Reshaping a minibinder against Immunity protein 50

A phenylalanine at the end of a β-strand stands out on Immunity protein 50 from Hymenobacter, offering a partner both backbone hydrogen bonding and an aromatic ring. This protein is our target, and the partner is a 67-residue minibinder. Every structure and outcome here is a computed prediction, untested by experiment.

Target sequence: MAATENPVISRIINHEVVREHFGYWPDFHDAEVTKVTFEANPGYWPSATFTIAAFETTAKVDAKGYYQLTKQCDIELQFSGIRKMEFEDFSHQNVIFDLEFEQQGSNIECRFDSSTGLEATILAEEVLVLGLTPTKQ

Starting binder: EIEIRFRIEDDDLTLTITLSRDGETVRELVLDARGATVTIAMVDGEIVIDANDPALQAEIERFRRRQ

The predicted pose of the binder on its target:
Amino acid sequence: MAATENPVISRIINHEVVREHFGYWPDFHDAEVTKVTFEANPGYWPSATFTIAAFETTAKVDAKGYYQLTKQCDIELQFSGIRKMEFEDFSHQNVIFDLEFEQQGSNIECRFDSSTGLEATILAEEVLVLGLTPTKQ
Amino acid sequence: EIEIRFRIEDDDLTLTITLSRDGETVRELVLDARGATVTIAMVDGEIVIDANDPALQAEIERFRRRQ
């Protein structure tokens, strides 16, 4: 269900690309994390980039009885200036139940709460949408 | 089952790879990932871990091949 927009979403750099694709900032329910790249260069705070296979579920049902999906895409979401992170249980299937953002002073706290697999809490200075690539299967 | 953990606190970056079976840890590899780029992905039904540091990559590969 669409919810009242969380004001911290406007702090995500390039969030407009996601809003333009879906018409809103999605809740990412049932989206899948398919790749994560961690970068820890000397002299810099770490960063992590999540590739999220996202979509919109419609109320329509296909011939096999499954809800039809639309607007499928891969979103690259980067956390930079990471001050603290717990990243756990990345496994063979990593499905998001809730993806939540909360302002923590000058930082943003993000929580991946999963249905299966990956759970993560990240405290970062910046959150960026690096890109959105429409997909079709 | 392979499970992967990263933890960042006070500029420490720790990669932990856990092999578990029936909810119990069978083996665990703990690595210092500072100075590295580590990618974790699902490729063709398998978890793929790539590190740009040859020594780190070698430790990961040895861990995965052991019983």
């Amino acid at each position: 269900m669409a919810a009242t927009e969380n004001p911290v979403i406007s702090r995500i750099i390039n969030h407009e690309v996601v809003r333009e694709h879906f018409g809103y900032w999605p809740d990412f329910h049932d989206a899948e994390v398919t790749k994560v790249t961690f970068e820890a260069n000397p002299g810099y705070w770490p960063s992590a980039t999540f590739t999220i296979a996202a979509f919109e579920t419609t109320a329509k049902v296909d011939a096999k009885g499954y809800y039809q999906l639309t607007k499928q895409c891969d979103i690259e979401l980067q956390f930079s200036g990471i001050r603290k992170m717990e990243f756990e249980d990345f496994s063979h299937q990593n499905v998001i139940f809730d993806l939540e953002f909360e302002q923590q002073g000058s930082n943003i706290e993000c929580r991946f709460d999963s249905s299966t697999g990956l759970e993560a809490t990240i405290l970062a200075e910046e959150v960026l949408v690096l890109g959105l690539t429409p997909t079709k299967q | 089952e392979i499970e992967i953990r990263f933890r960042i606190e006070d500029d420490d970056l720790t990669l932990t790879i856990t092999l578990s079976r029936d909810g119990e840890t069978v083996r665990e590899l703990v690595l210092d990932a500072r100075g590295a780029t580590v990618t974790i992905a699902m490729v063709d039904g398998e978890i793929v871990i790539d590190a740009n540091d040859p020594a780190l990559q070698a430790e990961i590969e040895r861990f995965r091949r052991r019983q």

That phenylalanine is target Phe90. Binder strand 1 pairs with the target backbone from Met85 to Phe90, while binder strand 4 pairs with the stretch from Thr34 to Ala40. Each design makes one replacement in the parent, the best binder so far, and only an improvement is carried forward.

Upon changing isoleucine 8 to glutamate in binder strand 1, the complex is predicted to form less readily. Isoleucine rests against target Pro46, Ile82 and Met85 and shares a backbone hydrogen bond with Met85. Glutamate gives all this up and only grazes target Arg83 and Lys84. A carboxylate seems poorly suited to this nonpolar patch, even with positive charges nearby.

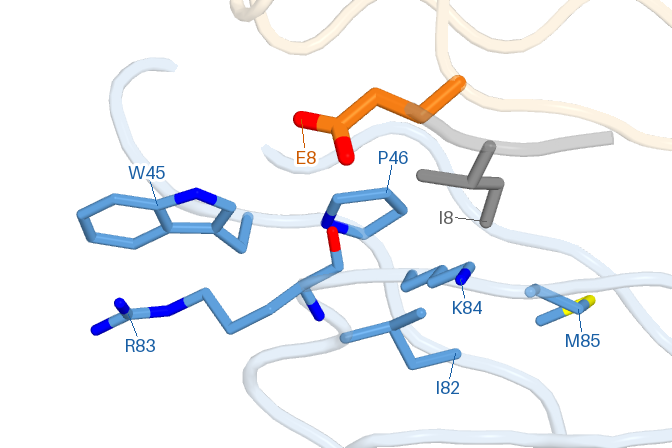
Isoleucine 8 to glutamate, with the old side chain gray, the new one orange, and target residues including Pro46, Ile82 and Met85 blue. Throughout, dashed lines are the polar contacts of just the one model drawn; the discussion ignores those that don't recur across predictions.

Let's talk about glycine 35 to lysine, in binder strand 4. It hurts predicted binding. Glycine makes a backbone hydrogen bond with target Ala40, which lysine merely brushes, and binder Ile4 loses its bonds to target Asp89 and Phe90. Having no side chain, glycine may allow a backbone shape that the pairing needs.

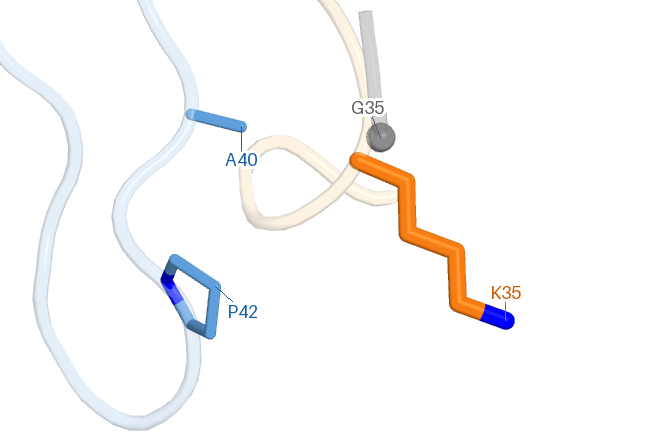
Glycine 35 to lysine, beside target Ala40 and Pro42.

Relative to the parent, the design with threonine 39 to histidine is expected to bind worse. On strand 4, threonine lies against target Lys35 and hydrogen-bonds to target Thr37. Histidine touches that threonine but keeps neither original interaction, suggesting that its ring cannot stand in for a small, well-placed hydroxyl.

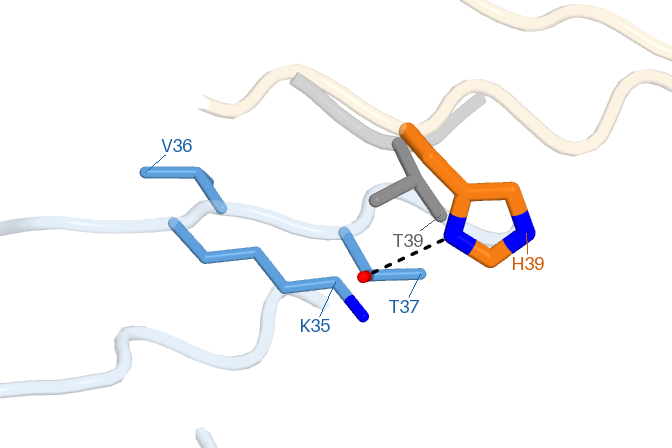
Threonine 39 to histidine, with target Lys35, Val36 and Thr37.

As long as it carries isoleucine 47 to asparagine, the binder is predicted to underperform the parent. From strand 5, isoleucine meets the target loop at Ser91 and His92. Asparagine exchanges the His92 contact for one with target Phe90, including a hydrogen bond to its backbone, while binder Ile4 loses its backbone bonds. The new polar bond apparently does not repay these losses.

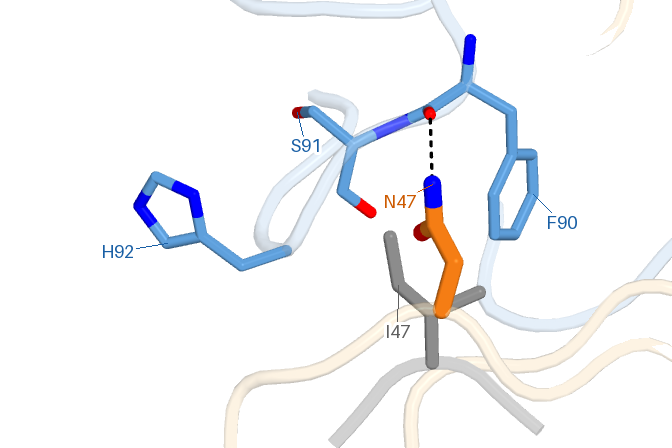
Isoleucine 47 to asparagine, near target Phe90, Ser91 and His92.

The predicted interface for isoleucine 40 to leucine is about as good as the parent's. Both strand 4 residues bond to the backbone of target Val36 and touch target Phe38 and Phe90. Leucine also reaches target Phe87, but binder Met42 slips off Phe90. The aromatic cluster seems to accept either shape, and isoleucine stays.

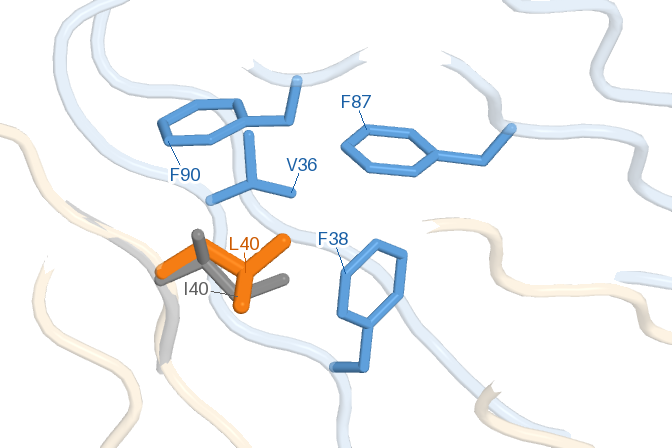
Isoleucine 40 to leucine, among target Val36, Phe38, Phe87 and Phe90.

Alanine 41 to isoleucine: a worse binder in the model. Either side chain leans from strand 4 onto target Lys35. Contacts appear elsewhere, including binder Leu13 with target Tyr44 and Trp45, but binder Ile4 loses its backbone bonds and binder Met42 leaves target Phe90. The added bulk may shift how the binder sits.

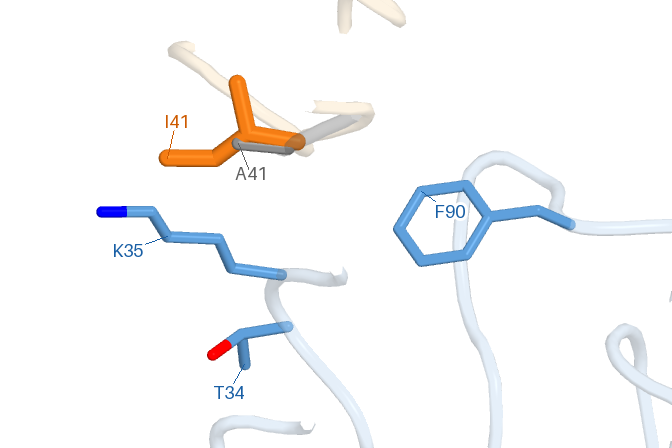
Alanine 41 to isoleucine, with target Thr34, Lys35 and Phe90.

Upon changing isoleucine 47 to lysine, the modelled complex forms far less readily. Isoleucine lies against target Ser91 and His92, but with lysine the binder cannot be placed reliably, so its new contacts are unknown. Taken with the asparagine design, this suggests that the position prefers a nonpolar side chain.

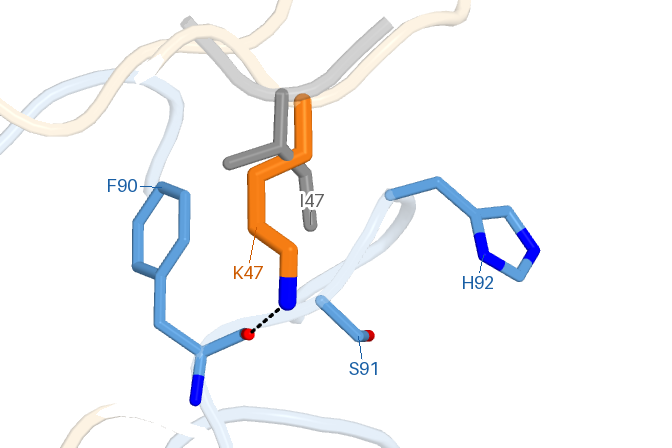
Isoleucine 47 to lysine, with target Phe90, Ser91 and His92.

Let's talk about isoleucine 8 to methionine. It leaves predicted binding about the same. Methionine preserves the contacts with target Pro46, Ile82 and Met85, along with the backbone bond. One aliphatic side chain appears to do the job of the other, and the starting binder remains the parent.

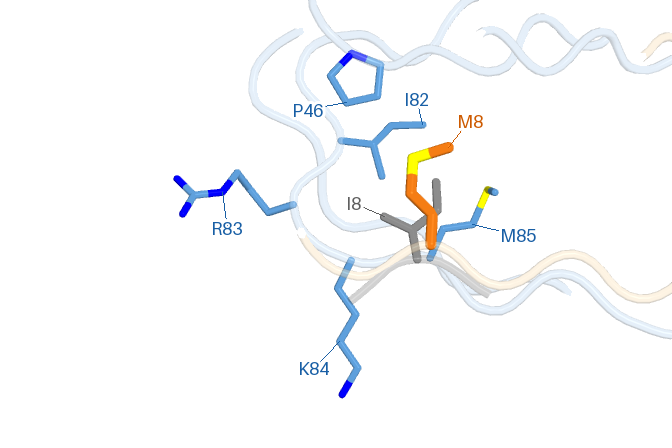
Isoleucine 8 to methionine, beside target Pro46, Ile82 and Met85.

Relative to the parent, phenylalanine 6 to tryptophan gives weaker predicted binding. Both rings extend from strand 1 to target Phe38, Met85 and Phe87, and the backbone bond to Phe87 survives. The losses lie at target Phe90, which parts from binder Ile4 and Met42. Perhaps the larger ring fits only by nudging the neighboring interface apart.

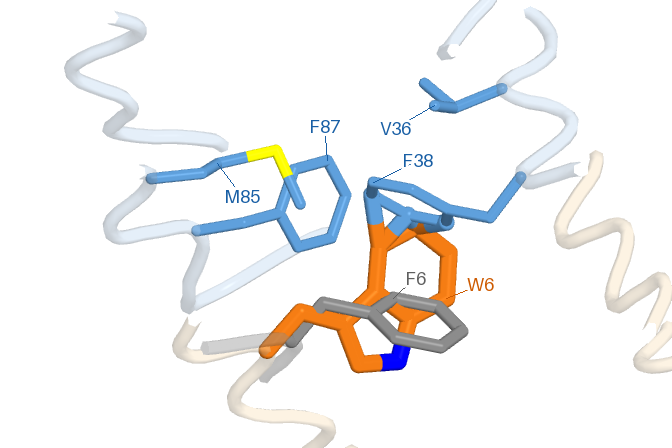
Phenylalanine 6 to tryptophan, among target Val36, Phe38, Met85 and Phe87.

As long as arginine 5 to leucine is included, the binder is expected to fall short of the parent. Both strand 1 residues touch target Glu88, but with leucine, binder Ile4 and Met42 again lose hold of target Phe90. Although arginine forms no salt bridge in the parent, its charge plausibly suits a target strand bearing Glu86, Glu88 and Asp89.

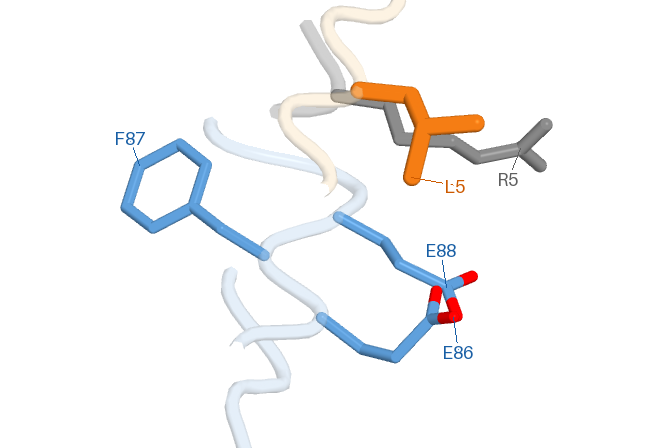
Arginine 5 to leucine, opposite target Glu86, Phe87 and Glu88.

The predicted interface for isoleucine 8 to tyrosine is far better than the parent's. Tyrosine keeps the backbone bond and the contacts with target Pro46, Ile82 and Met85, and extends to target Trp45 and Arg83. Next door, binder Glu9 gains a salt bridge to target Lys84. Farther off, binder Ile40 gains packing against target Val36, while binder Ile47 leaves target His92. The broad ring probably covers surface that isoleucine and methionine miss, without bringing glutamate's charge. This design becomes the parent.

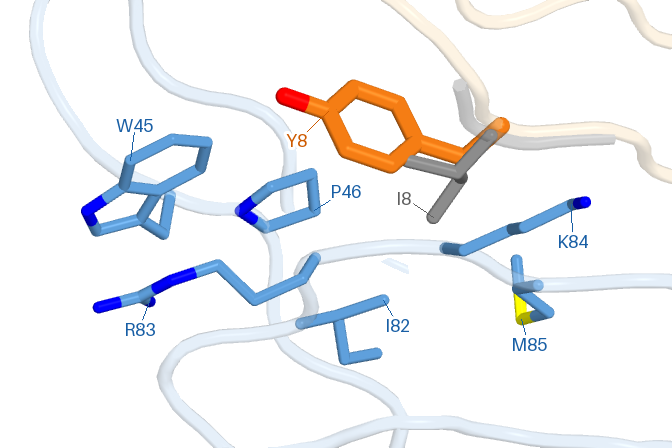
Isoleucine 8 to tyrosine, with target Trp45, Pro46, Ile82, Arg83, Lys84 and Met85.

Threonine 37 to phenylalanine: a far worse binder than the new parent, by prediction. Both strand 4 residues touch target Glu39, but binder Ile40 loses its packing against target Val36 and Phe87. Threonine is small, polar and at home in strands, so a large greasy ring beside an acidic residue may disturb the fit farther along.

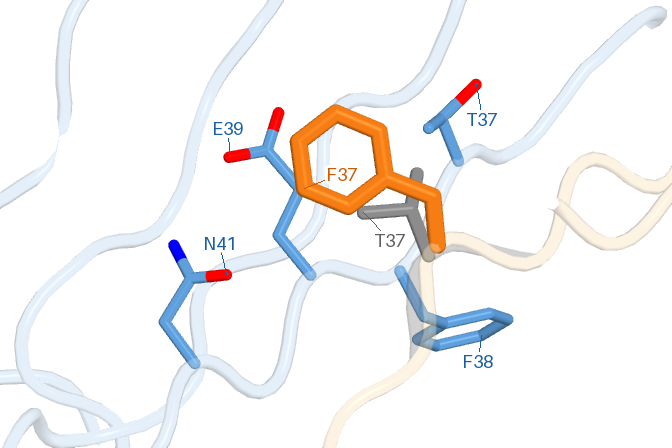
Binder threonine 37 to phenylalanine, near target Thr37, Phe38, Glu39 and Asn41.

Upon changing valine 38 to glutamate, the complex is computed to form far less readily. This strand 4 position keeps its backbone bond to target Phe38, yet binder Ile4 separates from target Phe90 and binder Ile40 no longer nestles against target Val36. Likely costs are a charge near an aromatic surface and the loss of valine's strong preference for strands.

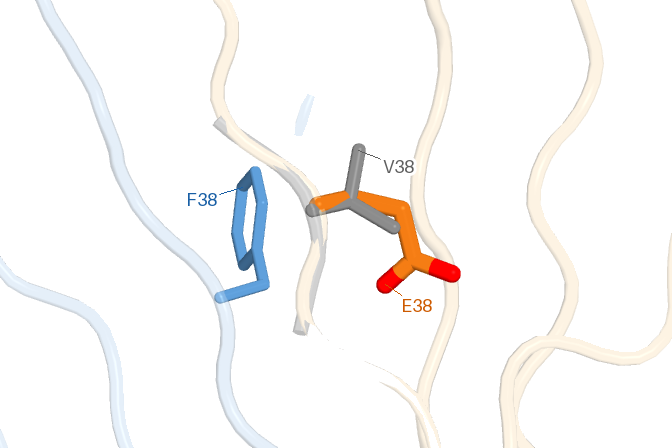
Binder valine 38 to glutamate, beside target Phe38.

Let's talk about methionine 42 to valine, also in strand 4. It helps predicted binding. Valine retains the backbone bond to target Thr34 and the contacts with target Phe90 and His92, and binder Ile47 regains His92. A compact, β-branched side chain may steady the strand and leave room for its neighbor. Val42 joins Tyr8 in the parent.

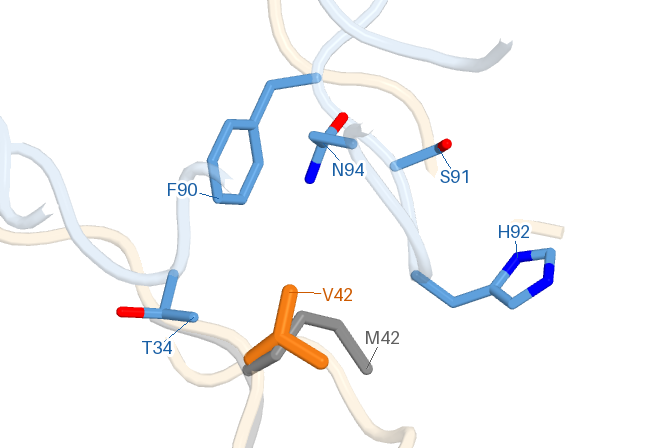
Methionine 42 to valine, with target Thr34, Phe90 and His92.

Relative to this parent, the design with arginine 5 to valine is predicted to bind far worse. Valine still touches target Glu88, and binder Phe6 picks up target Met85, but binder Ile4 comes away from target Phe90 and binder Ile40 loses its packing with target Val36. As with leucine, removing a positive charge opposite an acidic strand is a plausible cause.

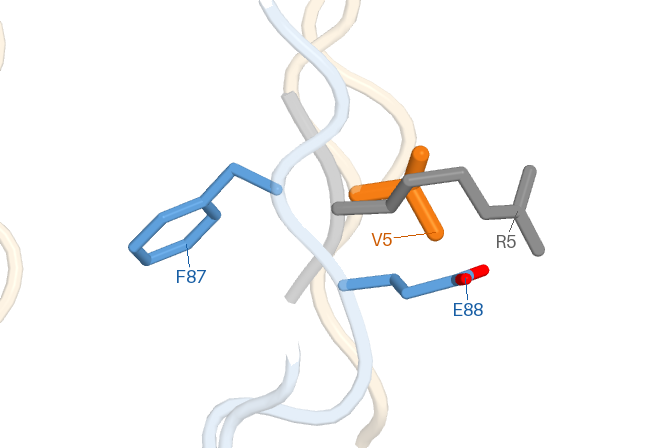
Arginine 5 to valine, opposite target Phe87 and Glu88.

As long as it carries phenylalanine 6 to glutamine, the binder is expected to trail the parent by a wide margin. Glutamine keeps the backbone bond and the contacts with target Phe38 and Phe87, and even adds target Met85. However, binder Glu9 loses its salt bridge to target Lys84, and binder Ile4 its bond to target Phe90. Touching the same residues is evidently not enough, probably because a polar amide is costly to bury among aromatic rings.

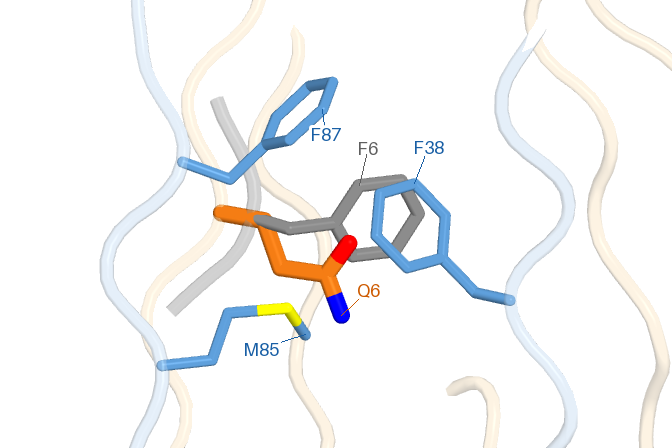
Phenylalanine 6 to glutamine, among target Phe38, Met85 and Phe87.

The best design overall combines isoleucine 8 to tyrosine with methionine 42 to valine. It is predicted to bind far better than the starting binder, and its interface is modelled with confidence.

Final binder: EIEIRFRYEDDDLTLTITLSRDGETVRELVLDARGATVTIAVVDGEIVIDANDPALQAEIERFRRRQ

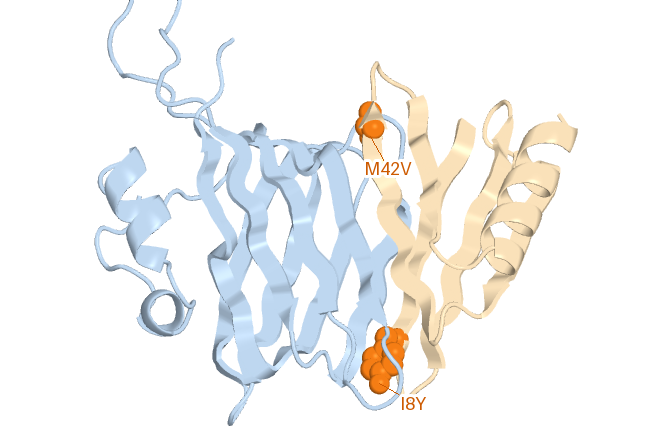
The whole final complex, with the target pale blue, the binder pale orange, and the changed side chains, Tyr8 and Val42, as orange spheres.

For this target, the predictions favor a binder that pairs its backbone with both target strands and covers the nonpolar surface between them. On binder strand 1, that means tyrosine at position 8, reaching target Trp45 and Pro46, and phenylalanine at position 6, against target Phe38 and Phe87. Binder Arg5 faces the acidic stretch, and binder Glu9 pairs with target Lys84. Binder strand 4 does best with glycine at 35, threonine at 37 and 39, valine at 38, isoleucine or leucine at 40, alanine at 41 and a compact valine at 42. Nonpolar binder Ile47 suits the target loop at Ser91 and His92.

The predictions disfavor negative charge at binder positions 8 and 38, polar side chains at 6 and 47, and aliphatic substitutes for Arg5. Extra bulk pays at position 8, where it reaches new surface, but the larger residues tried at 6, 35, 37, 39 and 41 all fare worse. Many of the poorer designs also lose the backbone bond between binder Ile4 and target Phe90, so check that pairing even when a replacement lies far from it.